# Mutating a minibinder against ribosomal protein bS20

An arginine on one of the target's helices is the most distinctive residue of this site: in the starting model, binder glutamates pair with its charge while tyrosines lie against it. The target is small ribosomal subunit protein bS20 from Eubacteriales, and the binder is a 92-residue minibinder. Every structure and outcome here is a computed prediction, with no measured affinity behind it.

Target sequence: MPNIKSSEKRVRSNERKAEHNKRLRSELKTVVKKAINAQEQDLVNKDDVVKEAQKKLDHAVSKGIIHKNTAARRKARIVRTQPLAD

Starting binder: ELLKLKSKKDKFYLSLQGDDGYLFAIIESEDGDEQEIEIKEKNLKLIIKFLKEIVKEVREKYGAKNIYFEMPPTEENKEIAKALGITIYSDN

A model of the two together, with the target as the first chain:
Amino acid sequence: MPNIKSSEKRVRSNERKAEHNKRLRSELKTVVKKAINAQEQDLVNKDDVVKEAQKKLDHAVSKGIIHKNTAARRKARIVRTQPLAD
Amino acid sequence: ELLKLKSKKDKFYLSLQGDDGYLFAIIESEDGDEQEIEIKEKNLKLIIKFLKEIVKEVREKYGAKNIYFEMPPTEENKEIAKALGITIYSDN
Repeated sequence: MPNIKSSEKRVRSNERKAEHNKRLRSELKTVVKKAINAQEQDLVNKDDVVKEAQKKLDHAVSKGIIHKNTAARRKARIVRTQPLAD
Repeated sequence: ELLKLKSKKDKFYLSLQGDDGYLFAIIESEDGDEQEIEIKEKNLKLIIKFLKEIVKEVREKYGAKNIYFEMPPTEENKEIAKALGITIYSDN
């Protein structure tokens, strides 16, 4: 029965696509940080964390969230990160 | 003023991202500290003027020695990098 629920759907916040993409880029920052930390702490699961970060960066390029050279730079930084000596 | 980055590094990357009628300048330091600024200007000349202010702040406030334009290296983007007085970035 169509009724009151149709009326309620008309009252919703509009979210800009730009705000959604901004959140996706922020999530990439977090994912890269997590991979850097996994490398620095020499975590048991560091290889899995790094592979996940690389997949998310590649996916973001395919969706147009970041540029290819941005993803390449971030992947290189993750791979080059050494365990902390101190 | 425009930037609230906390990095002490001297290499920075400037890129532009367009999202369905919106345009953002993204500034990232070498150590991954990042800030996005919405560009409300629609005219290219005004966009470049705004980007010049960002480049000036990166140099003056953060002491940047290298600022890279991290965009696909099209002829247009090379011209924009030249107008900004910064280097077009290549990942190779």

That arginine, Arg73, shares a target helix with Asn69, Thr70, Arg74 and Arg77. A target loop supplies His67, and another helix presents residues from Asn14 to Lys29. Each mutant is made from the running best, initially the starting binder, and compared with it.

1. Aspartate in place of the binder's Glu70 ranks far worse. From its loop, the glutamate rests against the target's Asn69, Thr70 and Arg73, hydrogen-bonding to Thr70 and forming a salt bridge with Arg73. Aspartate keeps only the salt bridge, and the backbone hydrogen bond from binder Met71 to target Asn69 also disappears. Since aspartate has the same charge but is one carbon shorter, reach appears to matter.

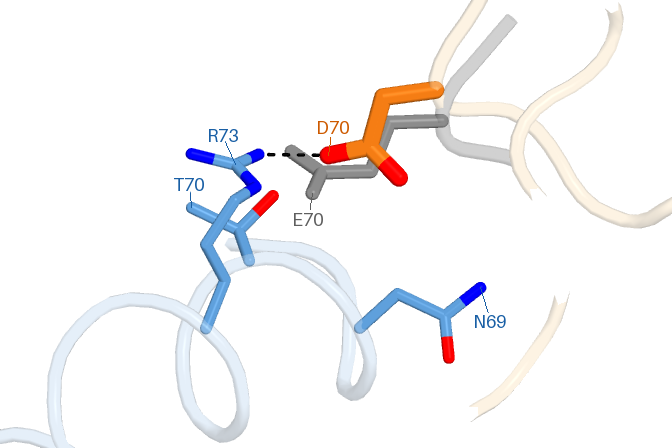
Aspartate (orange) in place of Glu70 (gray), with the target's Asn69, Thr70 and Arg73 (blue). Throughout, dashed lines are the polar contacts of just the one model drawn; the text goes by what most predictions agree on, which may be fewer bonds.

2. With arginine in place of Leu16, valine in place of Ile26 and lysine in place of Asp33, predicted binding is far weaker. The original strand residues respectively make a backbone hydrogen bond to the target's His67, lean on its Arg25 and graze its Lys29. The mutant cannot be placed reliably. Adding positive charge opposite a basic surface may be responsible, but the mutations cannot be separated.

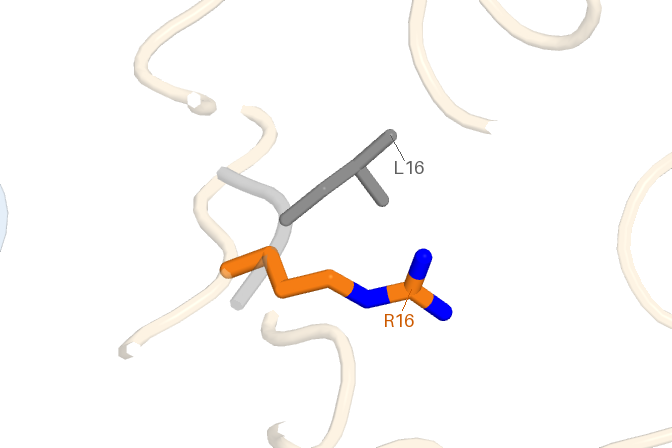
Arginine in place of the binder's Leu16, with no target residue near enough to be drawn.

3. Lysine in place of Tyr22, phenylalanine in place of Tyr89 and proline in place of Asp91 together rank worse. On the second strand, position 22 trades contact with target Ala18 for a salt bridge to Glu15. In the terminal loop, Tyr89 lies against target Asn69 and Arg73, whereas phenylalanine only brushes Asn69. Proline gives up the aspartate's contacts with target Asn69 and Ala72. The new charge pair apparently fails to repay the lost packing.

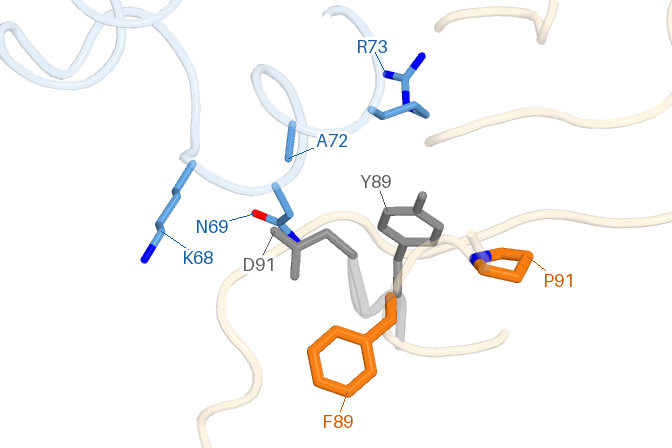
Phenylalanine in place of Tyr89 and proline in place of Asp91, with the target's Lys68, Asn69, Ala72 and Arg73.

4. A mutant with glutamine in place of Tyr22, threonine in place of Glu70 and glutamate in place of Met71 is predicted to bind far worse. No dependable pose emerges. In the running best, Met71 touches target His67 and bonds through its backbone to Asn69, so this mutant alters neighbouring interface residues in one loop. Losing Glu70 is a plausible cause, given the first mutant, though the other mutations may contribute.

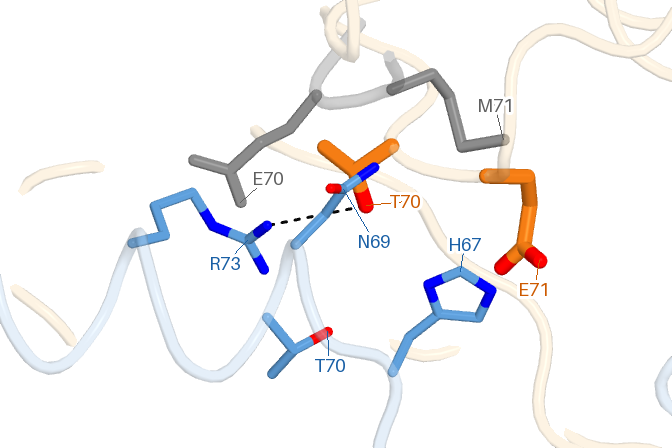
Threonine in place of Glu70 and glutamate in place of Met71, with the target's His67, Asn69, Thr70 and Arg73.

5. Valine in place of Tyr13, alanine in place of Tyr22 and tryptophan in place of Glu70 make predicted binding far weaker. Binder Tyr13, on the first strand, and Glu70 both meet target Arg73, while binder Tyr22 covers target Ala18. The mutant's placement is too uncertain to read contacts from. Removing the tyrosine rings and the acid probably costs both packing and charge pairing.

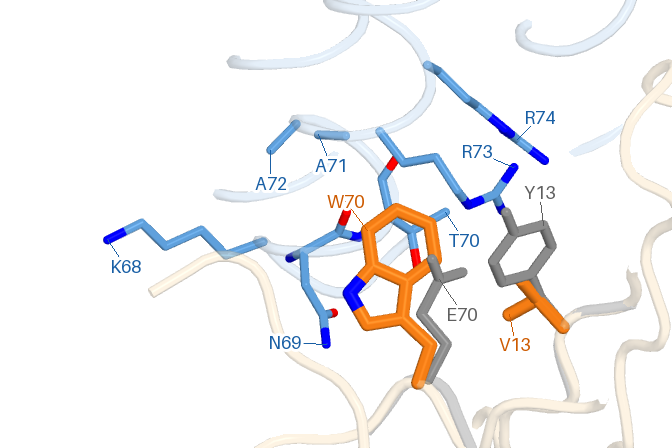
Tryptophan in place of Glu70 and valine in place of Tyr13, laid onto the earlier pose beside target residues Lys68 through Arg74.

6. Histidine in place of Asp19 ranks far worse. This first-strand aspartate sits against the target's Ala18 and Asn21, hydrogen-bonds to Asn21 and forms a salt bridge with Arg25. With histidine, the binder finds no convincing position on the target. A bulkier, mostly neutral ring is presumably a poor substitute for a compact acid beside an arginine.

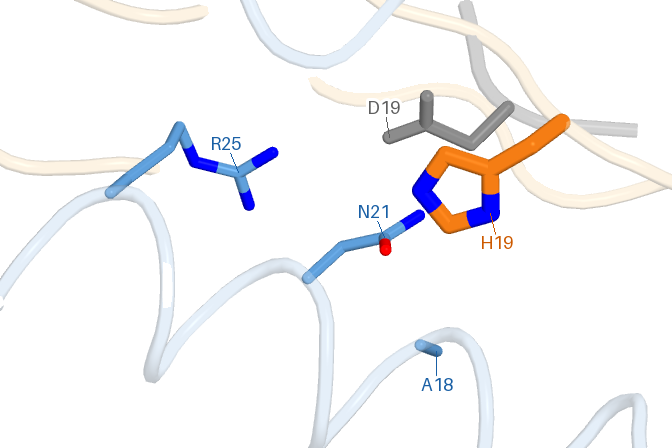
Histidine in place of Asp19, with the target's Ala18, Asn21 and Arg25.

7. Glutamine in place of Asn92 leaves the ranking about the same. Neither amide makes lasting contact with the target from this last position in the chain. The neighbouring Asp91 stops touching target Asn69, at no evident cost. The starting binder remains the running best.

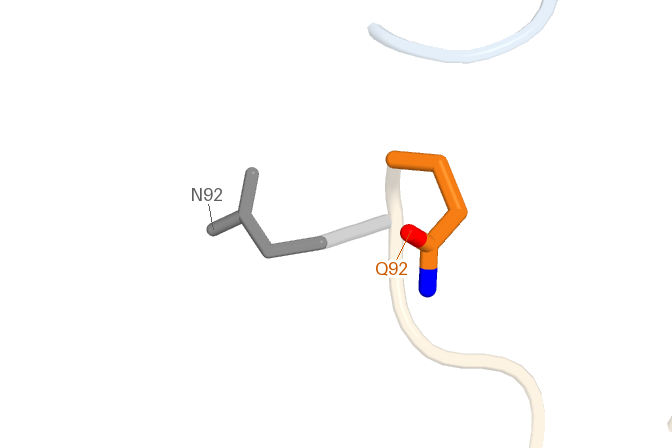
Glutamine in place of the binder's Asn92, with no target residue close enough to show.

8. With tyrosine in place of Asp20, predicted binding is far stronger, and this mutant becomes the running best. In the loop between the first two strands, aspartate touches only target Lys17, whereas tyrosine also reaches Asn14. Binder Tyr22 gains contact with target Asn14 and Glu15, and binder Asp33 forms a salt bridge with target Lys29. The broad ring probably helps by covering more of the helix, at a position where the acid makes no salt bridge.

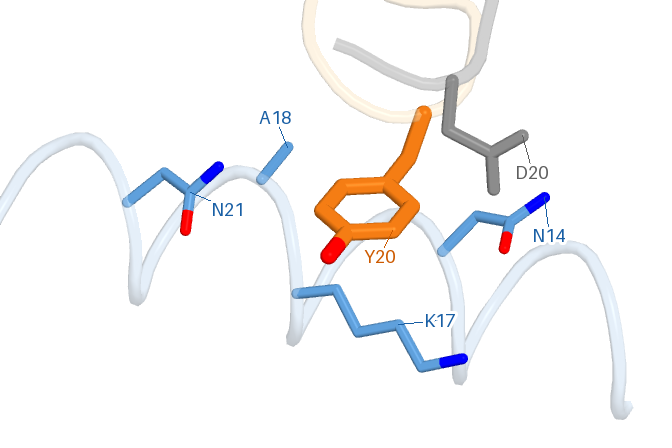
Tyrosine in place of Asp20, with the target's Asn14, Lys17, Ala18 and Asn21.

9. Glutamine in place of Tyr13 ranks far worse than the running best, which now carries Tyr20. Either side chain touches target Arg73, so that contact alone does not explain the drop. Elsewhere, binder Gln17 loses a hydrogen bond to the backbone of target Gly64, and binder Ile26 and Asp33 lose their contacts with target Arg25 and Lys29, although binder Glu34 now touches Lys29. An aromatic face against the arginine may help seat the whole sheet.

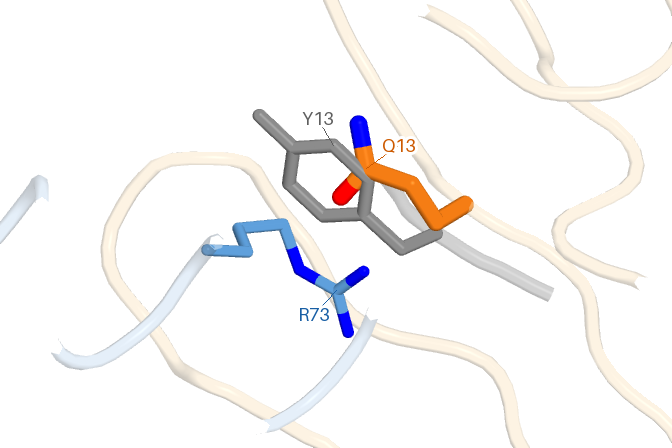
Glutamine in place of Tyr13, with the target's Arg73.

10. Asparagine in place of Asp19, histidine in place of Asp31 and serine in place of Asn92 give a mutant predicted to bind worse. Loop position 31 keeps its backbone hydrogen bond to target Arg77, and position 92 stays free. Asn19, however, only skims the target's Ala18, Asn21 and Arg25, without the aspartate's hydrogen bond or salt bridge. That lost charge is the likeliest cause, in keeping with the sixth mutant, but it is not isolated here.

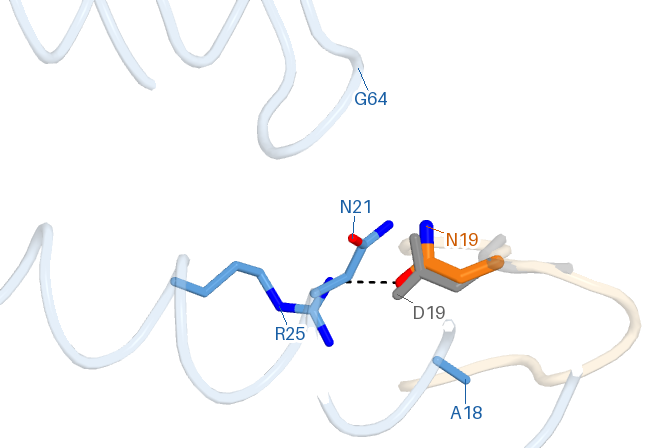
Asparagine in place of Asp19, with the target's Ala18, Asn21, Arg25 and Gly64.

11. Tryptophan in place of Glu28 ranks far worse. From the second strand, glutamate forms salt bridges with the target's Arg73 and Arg74. Tryptophan instead lies against its Thr70 and Arg74, and the backbone bond from binder Asp31 to target Arg77 is lost. Added bulk seems unable to replace charge pairing with these arginines.

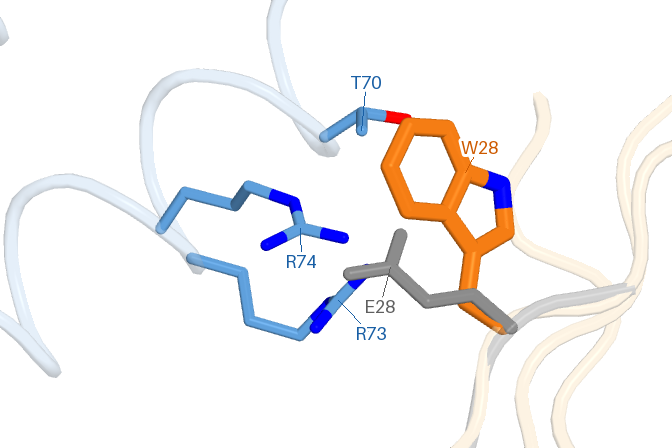
Tryptophan in place of Glu28, with the target's Thr70, Arg73 and Arg74.

12. With proline in place of Leu16, the binder is predicted to bind far worse. Leucine hydrogen-bonds to target His67 through its backbone, and the mutant has no trustworthy pose. Proline lacks a backbone amide hydrogen and fits poorly within strands, so it may break that bond, distort the first strand, or both.

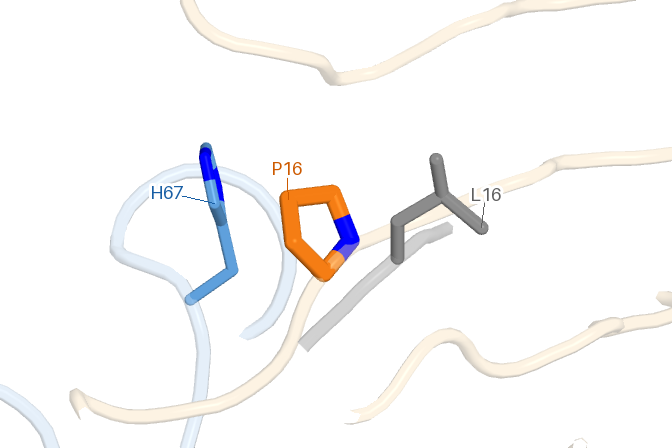
Proline in place of Leu16, with the target's His67.

13. Arginine in place of Glu70 yields far weaker predicted binding. The new side chain still touches target Arg73, but the salt bridge and the hydrogen bond to Thr70 are gone, and its positive charge lies near the target's Arg73 and Arg74. The binder shifts, parting its Tyr13 from target Arg73 and its Leu16 from target His67. Repulsion probably contributes, and a new salt bridge from binder Asp91 to Arg73 does not compensate.

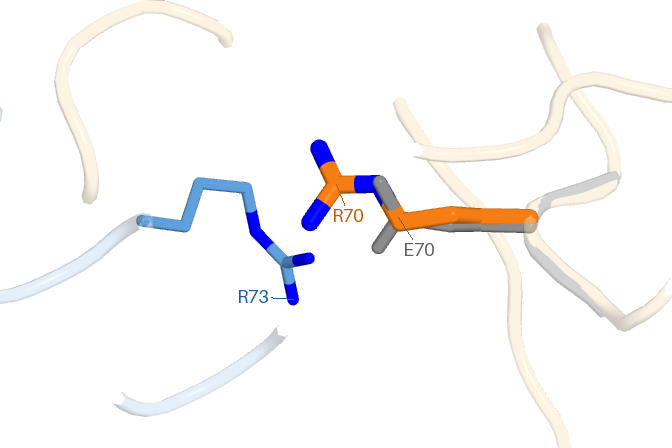
Arginine in place of Glu70 beside the target's Arg73, with the old binder laid onto the new pose.

14. Proline in place of Asp91 ranks about level with the running best and is not kept. Here the aspartate touches target Ala72, and proline touches Asn69 as well. This tolerance suggests that the third mutant suffers more from losing one or both tyrosines, although its background differs.

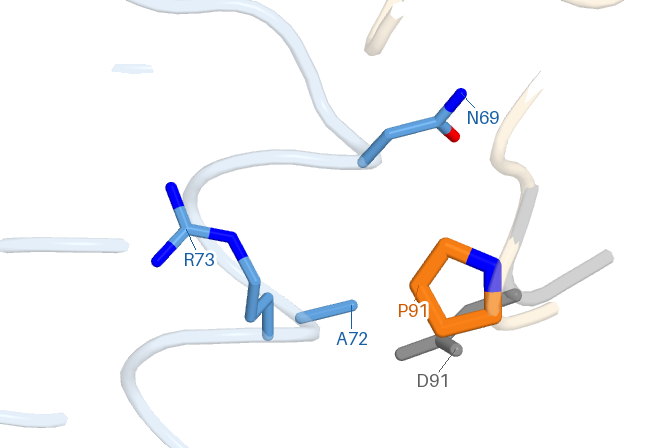
Proline in place of Asp91, with the target's Asn69, Ala72 and Arg73.

15. With aspartate in place of Asn92, predicted binding is essentially unchanged, and the running best stays. Neither residue holds a steady contact with the target. Even against a basic protein, an extra negative charge seems to offer little without a partner.

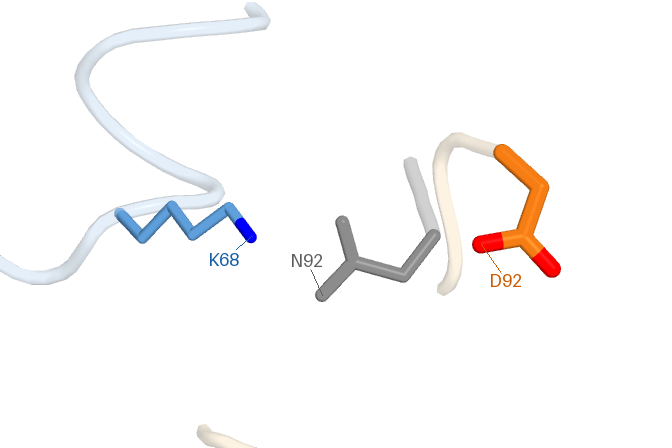
Aspartate in place of Asn92, with the target's Lys68.

16. Glutamine in place of Glu36, isoleucine in place of Ser90 and glutamine in place of Asn92 together rank better, and all are kept. On the third strand, Gln36 still rests against the target's Lys22 and Arg25, but exchanges the salt bridge with Arg25 for hydrogen bonds to Arg25, Ser26 and the backbone of Lys22. Binder Gln17 also gains contact with Arg25, while positions 90 and 92 have no steady target contact before or after. An amide both donates and accepts hydrogen bonds, which could explain the gain, but no mutant tests Gln36 alone.

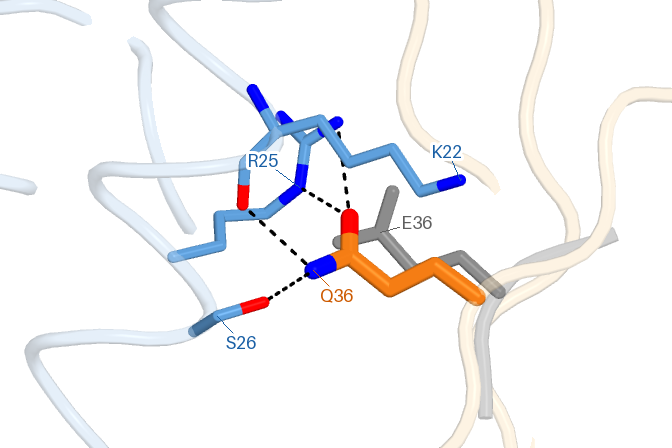
Glutamine in place of Glu36, with the target's Lys22, Arg25 and Ser26.

This last mutant is the best overall, carrying Tyr20, Gln36, Ile90 and Gln92. It ranks far better than the starting binder, and its interface is predicted with confidence.

Final binder: ELLKLKSKKDKFYLSLQGDYGYLFAIIESEDGDEQQIEIKEKNLKLIIKFLKEIVKEVREKYGAKNIYFEMPPTEENKEIAKALGITIYIDQ

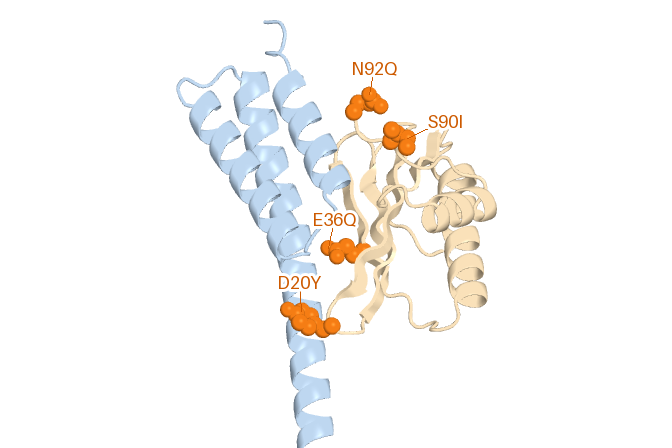
The whole final complex, with the target pale blue, the binder pale orange and the side chains that differ from the start as orange spheres.

The predictions favor a binder with acids placed precisely against this target's arginines: Glu70 at Arg73, Glu28 at Arg73 and Arg74, and Asp19 at Arg25. Length appears to count as well as charge, since even aspartate ranks far worse at position 70. They also favor aromatic rings, with binder Tyr13 on target Arg73 and binder Tyr20 over target Asn14 and Lys17. The case for the binder's Tyr22, Tyr89 and a hydrogen-bonding amide at position 36 is less certain, because each is changed only alongside other residues.

By the same predictions, a design should avoid removing or reversing those paired acids, and should keep proline out of position 16, where the binder's backbone meets target His67. Binder positions 91 and 92 tolerate the single mutations tried, with no predicted gain.